The target was a bacterial OB-fold domain-containing protein from Sutterella sp. AM11-39, possibly represented here by a single domain.

Target sequence: MSNLKSMTLAAAALGILAAAPIQAQFVSDKPAVAVTTVAELLKNGKQDQEASLEGFIVEQVKRKKYVFADETGRIIAEIPDKVFQGQRVDPKTKIRIEGELELEYAEKETIDVYRLTVLPAAP

Starting nanobody (VHH), numbered sequentially along the chain: QVQLQESGGGLEQAGDSLRLSCAASGLTSSMDIIGWFRQAPGKEREFVAYIFKGIPLTYYTNSVKGRFTISRDNAKNTVYLQMNSLKPEDTAVYYCARINSLGLVYDEKGYYYWGQGTQVTVSS

Computed backbone of the complex, before any changes:
Amino acid sequence: MSNLKSMTLAAAALGILAAAPIQAQFVSDKPAVAVTTVAELLKNGKQDQEASLEGFIVEQVKRKKYVFADETGRIIAEIPDKVFQGQRVDPKTKIRIEGELELEYAEKETIDVYRLTVLPAAP
Amino acid sequence: QVQLQESGGGLEQAGDSLRLSCAASGLTSSMDIIGWFRQAPGKEREFVAYIFKGIPLTYYTNSVKGRFTISRDNAKNTVYLQMNSLKPEDTAVYYCARINSLGLVYDEKGYYYWGQGTQVTVSS
Repeated sequence: MSNLKSMTLAAAALGILAAAPIQAQFVSDKPAVAVTTVAELLKNGKQDQEASLEGFIVEQVKRKKYVFADETGRIIAEIPDKVFQGQRVDPKTKIRIEGELELEYAEKETIDVYRLTVLPAAP
Repeated sequence: QVQLQESGGGLEQAGDSLRLSCAASGLTSSMDIIGWFRQAPGKEREFVAYIFKGIPLTYYTNSVKGRFTISRDNAKNTVYLQMNSLKPEDTAVYYCARINSLGLVYDEKGYYYWGQGTQVTVSS
């Protein structure tokens, strides 16, 4: 017949169940296209060109519009709220953004972002 | 009011080191960038290096990469350009400049605030 030791082991098993982690969301570290620079996009980019950039969000200028910076320049990134979901980003957080280049009349190219990945801190 | 003031230029021998300073006031945004440019005699002004105030980005033109280091001291509101392994080709007037617009960070047309310049001369 089951004894108190078995009941005690069942309680320890419940403690093991409490240690189960929350399922991590799959995140691919590889971009769909090769990483380029803001300068390359501003000089040579084409309408709707898919691009991957690595850098930082510097500040928000309007709803869903942010200044993104890398080593070469600054560009407006349009980032829907859902693209941020589950990720903490401040000006010191290195990120990869993936999106499509939108050429604007006169002055302001925009990248329309569909994926944002937080990258490890720089060495 | 004074916005940018360079100092620390001088005459050096090839292989020596020199540190330039840019005293910068009014840096209130994480978007603020201080850049160094230089102009050799008879040449167009060219980009050297930059540093952001609020994000961990620096950048160097290829001819100075590995030899020059840009840094800042937020308490003194000062940006430094440490120039090591100087070459005669580094002879120029060095300017610090501040950018507050979108676009390329190495294009001088985006920089609206400029210092007076400081002369660096490197003899062979």

All structures and effects described here were computed, and none was confirmed by experiment.

The first variant carried Leu104→Gly in CDR3 of the binder, where the leucine lay against Ala39 and Leu42 on a target helix. Predicted affinity decreased, and the starting nanobody remained the working design. The variant could not be placed on the target with confidence, so its contacts were unknown. Glycine has no side chain and makes a backbone more flexible, so the change probably uncovered a hydrophobic patch and may also have loosened the loop.

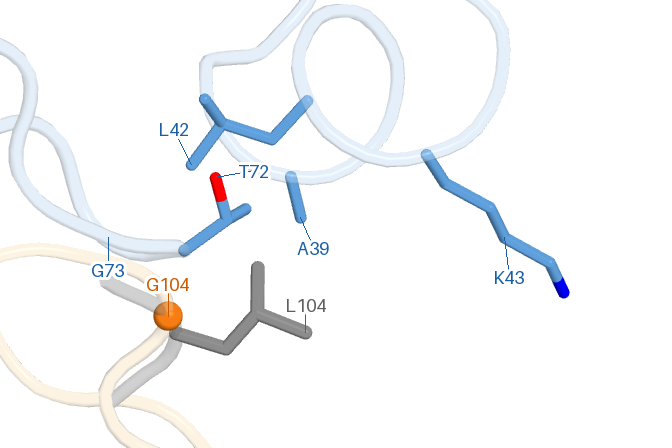
Leu104→Gly is shown near target Ala39, Leu42 and Lys43, with the old side chain in gray, the new residue in orange and target residues in blue. Dashes in these pictures mark polar contacts in a single prediction; only those that persist from model to model count as bonds in the text.

Tyr59→Met replaced an aromatic ring in CDR2 that rested against Glu71, in a loop of the target. Predicted affinity was essentially unchanged, and the variant was set aside. Met59 only grazed Glu71, which suggested that close contact from this position contributed little.

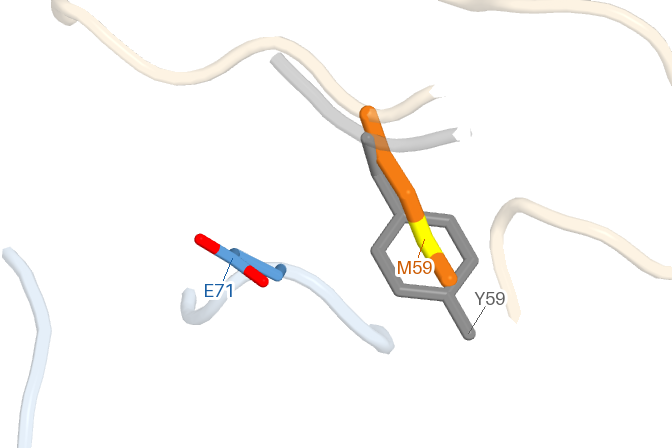
Tyr59→Met is shown beside target Glu71.

Tyr59→Arg put a positive charge in place of the same ring next to target Glu71. This made no appreciable difference to predicted affinity and was not retained. Arginine can pair with glutamate, but Arg59 made only a glancing contact and no salt bridge appeared. Position 59 seemed to be a tolerant site at the edge of the interface.

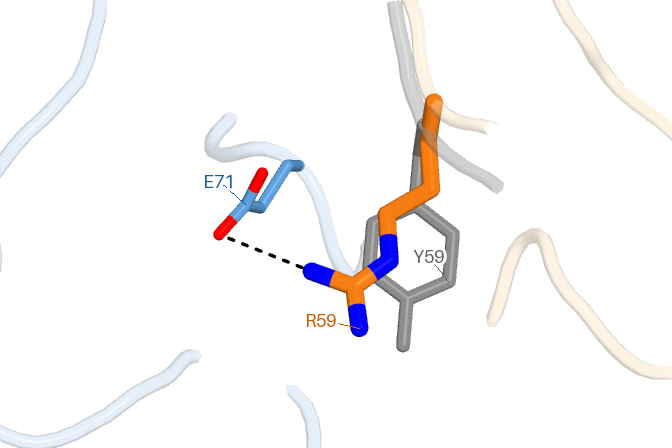
Tyr59→Arg is shown beside target Glu71.

In CDR3, Gly103→Leu added a side chain to a residue whose backbone was hydrogen-bonded to the backbone of Arg74, on a target strand. The result was a decrease in predicted affinity, and the glycine was kept. No reliable binding pose emerged. Backbone pairing brings two chains close together, and a leucine may have been too crowded there or unable to adopt the conformation available to glycine.

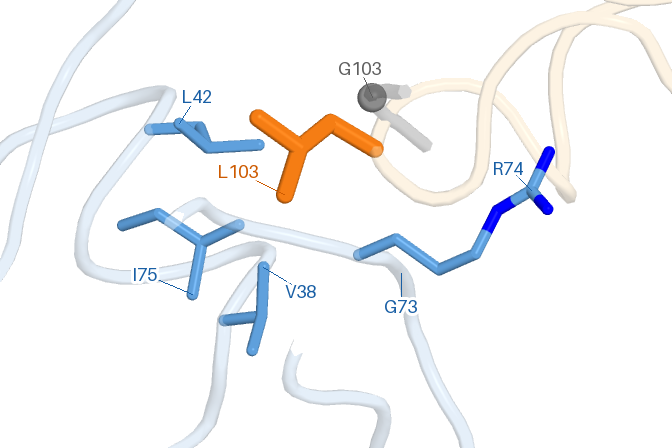
Gly103→Leu is shown with the variant superimposed on the earlier design's pose, near target Val38, Leu42, Gly73, Arg74 and Ile75.

The next variant, Ser29→Tyr, enlarged a CDR1 residue that only brushed target Glu59. Predicted affinity stayed about level, so the working design was left as it was. Tyr29 found no consistent contact with the target. Elsewhere in the loop, binder Asp32 gained a salt bridge to target Arg74, while binder Met31 lost its packing against Val58, Glu59 and Val67. These shifts may have offset each other.

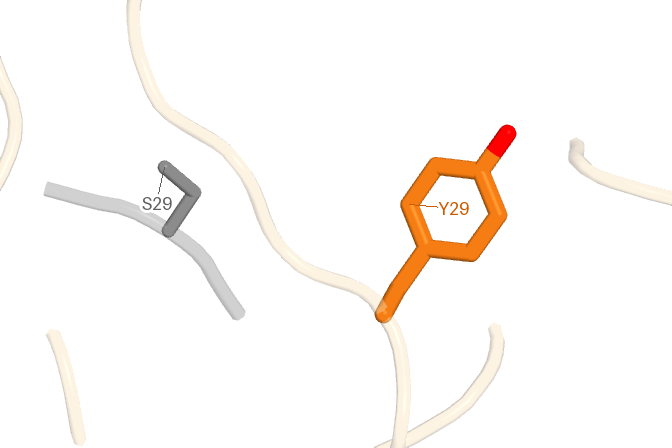
Ser29→Tyr is shown with the old binder superimposed on the new pose, with no target residue near enough to be drawn.

Gly103→Asp introduced a short acidic side chain where the binder's glycine paired with the backbone of target Arg74. Predicted affinity decreased, and the change was dropped. The modelled pose was too uncertain to give contacts. A negative charge might have complemented the target's Arg74 or Lys108, but the similar outcomes with aspartate and leucine pointed to a constraint on space or backbone shape.

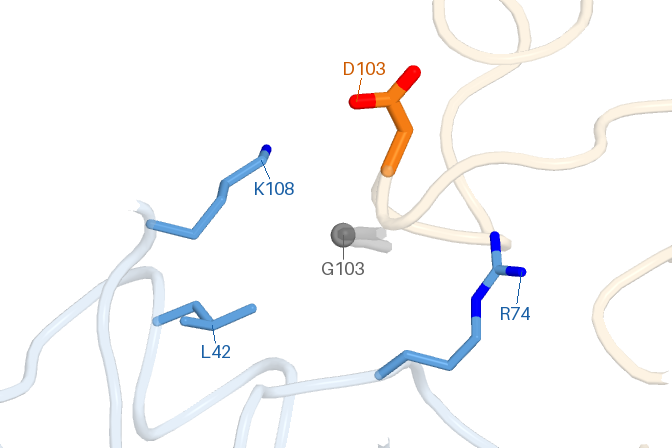
Gly103→Asp is shown with target Leu42, Arg74 and Lys108.

Tyr50→Met altered a CDR2 residue that both leaned on target Glu71 and formed a hydrogen bond to its backbone. With this change predicted affinity decreased, and Tyr50 stayed in the working design. The variant had no well-defined position on the target. Methionine lacks the hydroxyl and the rigid ring, either of which could have helped to hold the Glu71 loop. Although Tyr50 and Tyr59 met the same target residue, only Tyr59 had tolerated methionine.

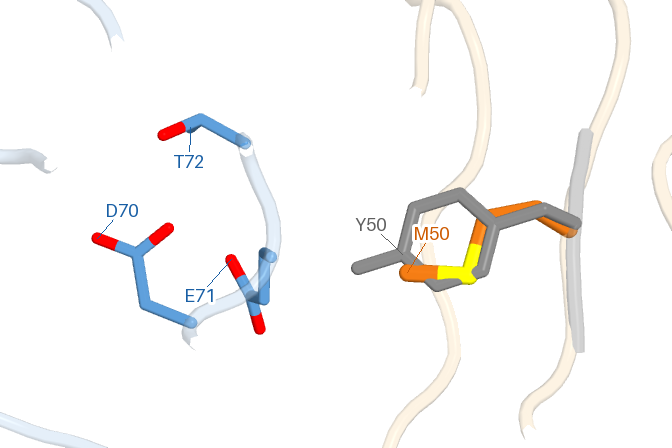
Tyr50→Met is shown beside target Asp70, Glu71 and Thr72.

Ile55→Val removed one carbon from a CDR2 side chain in contact with the target's strand residue Phe56 and loop residue Pro91. Predicted affinity increased, and this variant became the working design. Val55 kept those contacts and also reached target Val58. Being shorter but still branched and hydrophobic, valine may have let the loop settle more closely onto this nonpolar surface.

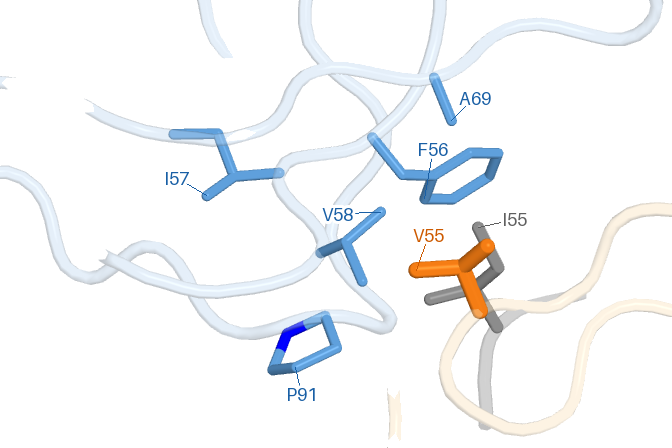
Ile55→Val is shown among target Phe56, Ile57, Val58, Ala69 and Pro91.

On the Val55 background, Gly103→Thr placed a small polar side chain at the binder's backbone link to target Arg74. There was a large decrease in predicted affinity, and the variant was discarded. No dependable pose was obtained. Threonine branches right next to the backbone and is poorly suited to conformations that glycine adopts easily. Hydrophobic, acidic and polar replacements had all been unfavorable, consistent with a site that needed glycine's small size or conformational freedom.

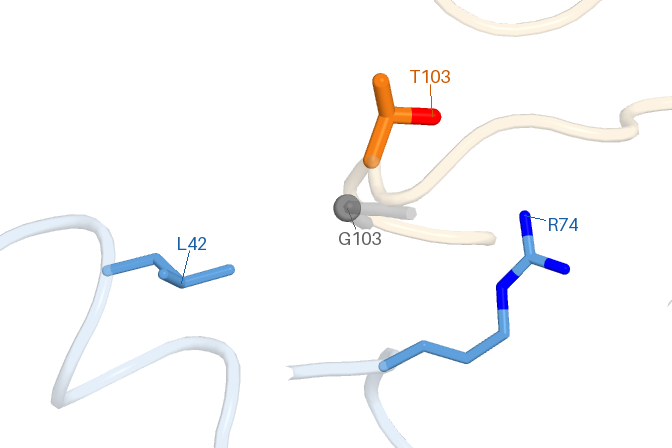
Gly103→Thr is shown with target Leu42 and Arg74.

Leu57→Met changed a CDR2 residue that lay across target Phe56, Ala69, Asp70 and Glu71. Predicted affinity decreased sharply, so the leucine was retained. Met57 still touched Phe56, Ala69 and Asp70, and only the Glu71 contact disappeared, which did not readily explain so large an effect. A flexible, unbranched chain may have fitted this surface less snugly than a compact, branched one.

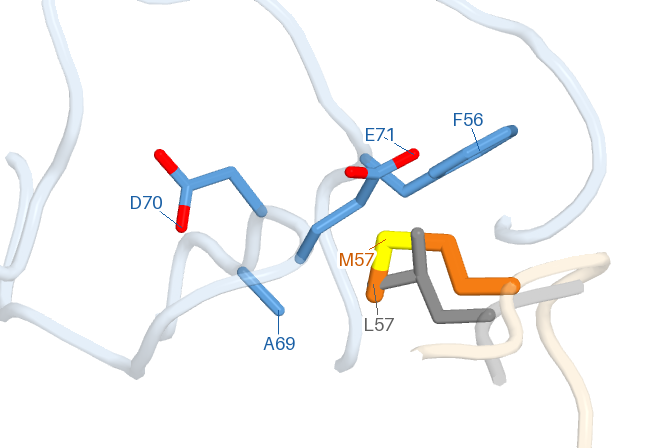
Leu57→Met is shown against target Phe56, Ala69, Asp70 and Glu71.

Phe52→Tyr added a hydroxyl to a CDR2 ring that sat against Val58, Ala69 and Arg74 on the target's strands. An increase in predicted affinity followed, and Tyr52 joined Val55 in the working design. The ring no longer touched Val58, but it stayed against Ala69 and Arg74 and gained a hydrogen bond to Arg74. In CDR3, Leu102 picked up a contact with target Ile75, and Val105 with Arg74. The hydroxyl probably gave the arginine a polar partner while preserving aromatic packing, and this may have helped to seat CDR3 as well.

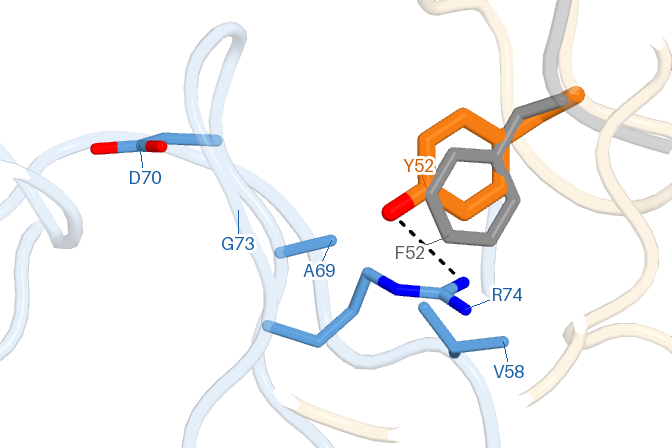
Phe52→Tyr is shown with target Val58, Ala69, Asp70, Gly73 and Arg74.

Leu104→Gly was then tested in the design carrying Tyr52 and Val55, where the leucine touched Ala39 of the target helix. Predicted affinity decreased substantially, and the change was not adopted. Gly104 had no stable contact with the target. Binder Gly103 still made a hydrogen bond to Arg74, but no longer backbone to backbone. Binder Met31 lost its backbone hydrogen bond to Arg74, and Leu102 lost contact with target Ile75. These wider losses suggested that Leu104 both covered the helix and helped to align CDR3 with the neighboring strand.

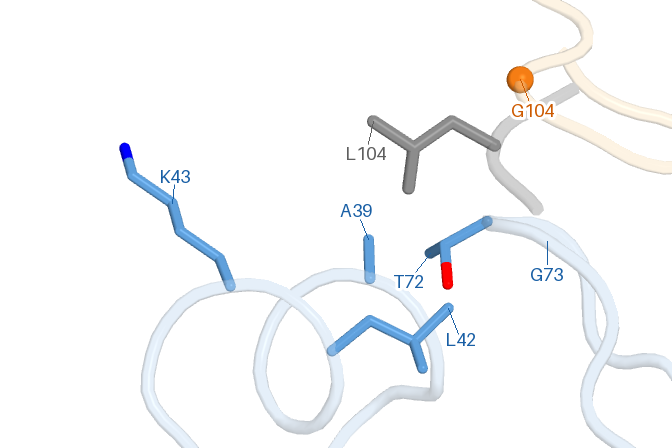
Leu104→Gly in the Tyr52 + Val55 design is shown near target Ala39, Leu42, Lys43, Thr72 and Gly73.

Met31→Ser shortened a CDR1 residue whose side chain spanned target Val58, Glu59 and Val67 and whose backbone was hydrogen-bonded to Arg74. The variant showed a decrease in predicted affinity and was not carried forward. Ser31 kept the Val58 contact and the backbone bond, and formed a hydrogen bond to Glu59, but did not reach Val67. In CDR2, Tyr52 lost its contact with target Ala69 and its hydrogen bond to Arg74, and Val55 moved off Pro91, although Leu57 regained Glu71. The new polar bond apparently did not make up for reduced nonpolar coverage and the disturbance to CDR2.

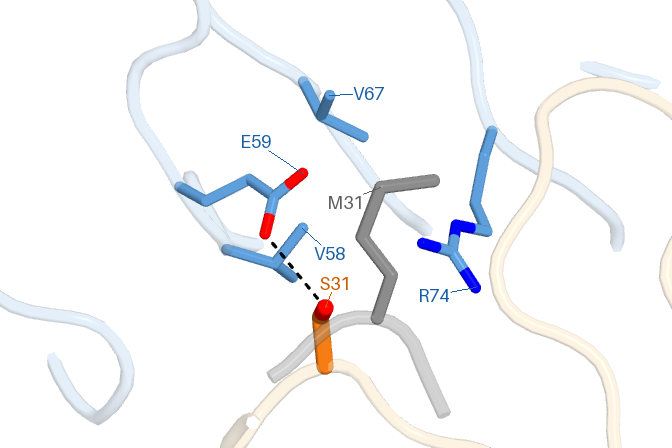
Met31→Ser is shown with target Val58, Glu59, Val67 and Arg74.

Leu57→Ile moved the branch point of a binder side chain that, in this working design, touched target Phe56, Ala69 and Asp70. Predicted affinity held about steady, and Leu57 was kept. Ile57 preserved those contacts and added Glu71 without evident benefit, so the Glu71 contact was unlikely to account for the methionine result. The position appeared to accept either branched isomer more readily than an unbranched chain.

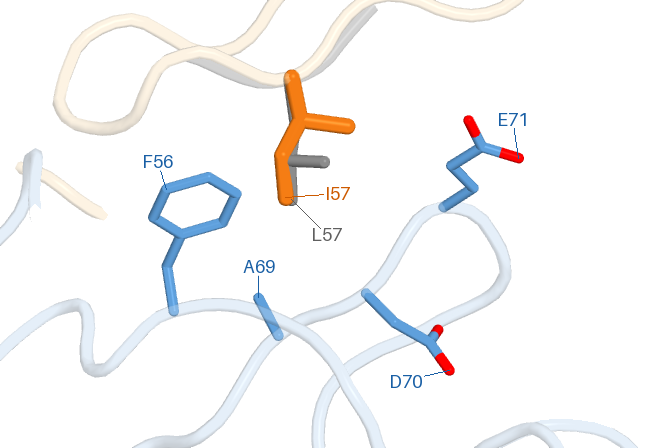
Leu57→Ile is shown against target Phe56, Ala69, Asp70 and Glu71.

Tyr106→Phe removed the hydroxyl from a CDR3 residue that was hydrogen-bonded to Lys43 on the target helix and rested on Thr72 in a target loop. Predicted affinity increased, and the change was added to the working design. Phe106 remained against Thr72 without the hydrogen bond, while binder Leu104 regained contact with target Leu42. A bond to a flexible surface lysine competes with water and is often worth little, so giving it up may have allowed better hydrophobic packing against the helix.

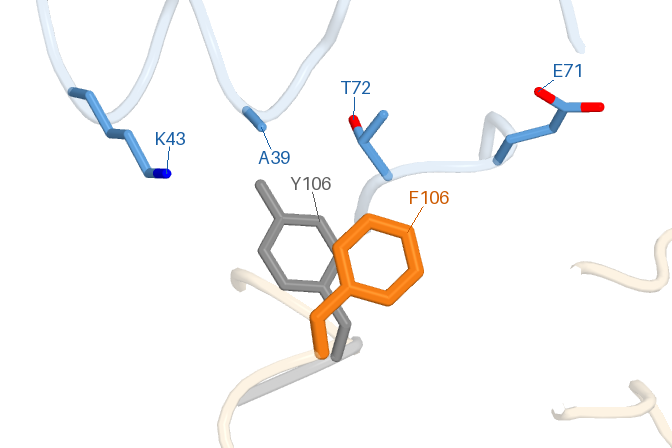
Tyr106→Phe is shown near target Ala39, Lys43, Glu71 and Thr72.

Met31→Ser was also examined with Phe106 present. The binder's methionine again covered target Val58, Glu59 and Val67, with its backbone bonded to Arg74. The decrease in predicted affinity was large, and Met31 was retained. Ser31 kept only the Val58 contact and the backbone bond, with no hydrogen bond to Glu59. The binder also lost the hydrogen bond from Tyr52 to Arg74 and the contacts of Leu102 with Ile75 and Val105 with Arg74. Serine had disrupted the Tyr52 bond in both backgrounds, suggesting that the longer side chain helped to support the arrangement around Arg74.

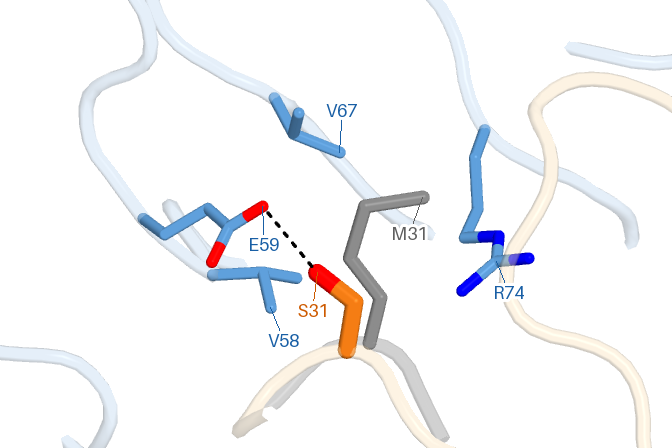
Met31→Ser in the design containing Phe106 is shown with target Val58, Glu59, Val67 and Arg74.

The best design overall carried Phe52→Tyr + Ile55→Val + Tyr106→Phe. Its predicted affinity was much higher than that of the starting nanobody, and its interface was modelled with moderate confidence.

Final sequence: QVQLQESGGGLEQAGDSLRLSCAASGLTSSMDIIGWFRQAPGKEREFVAYIYKGVPLTYYTNSVKGRFTISRDNAKNTVYLQMNSLKPEDTAVYYCARINSLGLVFDEKGYYYWGQGTQVTVSS

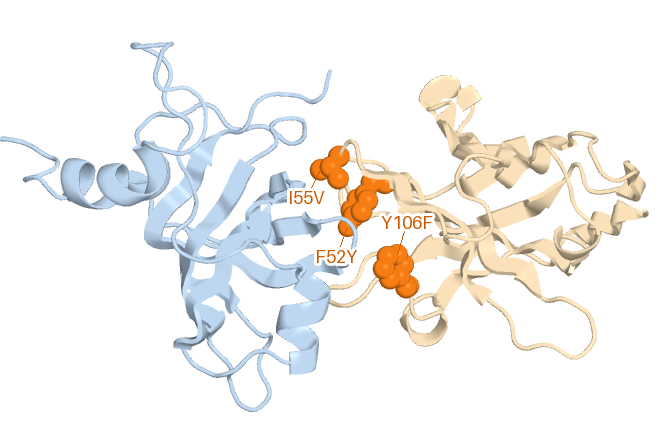
The whole final complex is shown with the target in pale blue, the binder in pale orange and the side chains that differ from the start as orange spheres.

Taken together, the predictions favored a binder that surrounded target Arg74 and covered the nonpolar surfaces on either side. Binder residues 31, 101 and 103 met Arg74 through their backbones, Val105 paired with the backbone of target Thr72, and Tyr52 supplied both a ring and a hydrogen bond to the arginine. Ile33 and Leu102 of the binder also flanked it, although neither was varied. On the target's strands, the preferred binder side chains were a long nonpolar methionine at 31 over Val58 and Val67, a small valine at 55 near Phe56 and Pro91, and a branched leucine or isoleucine at 57. Tyrosine at 50 suited the target's Glu71 loop, while leucine at 104 and phenylalanine at 106 suited the region of the helix and Thr72.

The predictions argued against adding a side chain at binder position 103, removing the one at 104, shortening Met31 to serine, or placing methionine at 50 or 57. The changes tried at 29 and 59 were tolerated but brought no gain. Potential charge pairs and extra hydrogen bonds were unreliable guides on their own, and the computed gains came from conservative changes that refined the fit of residues already at the interface.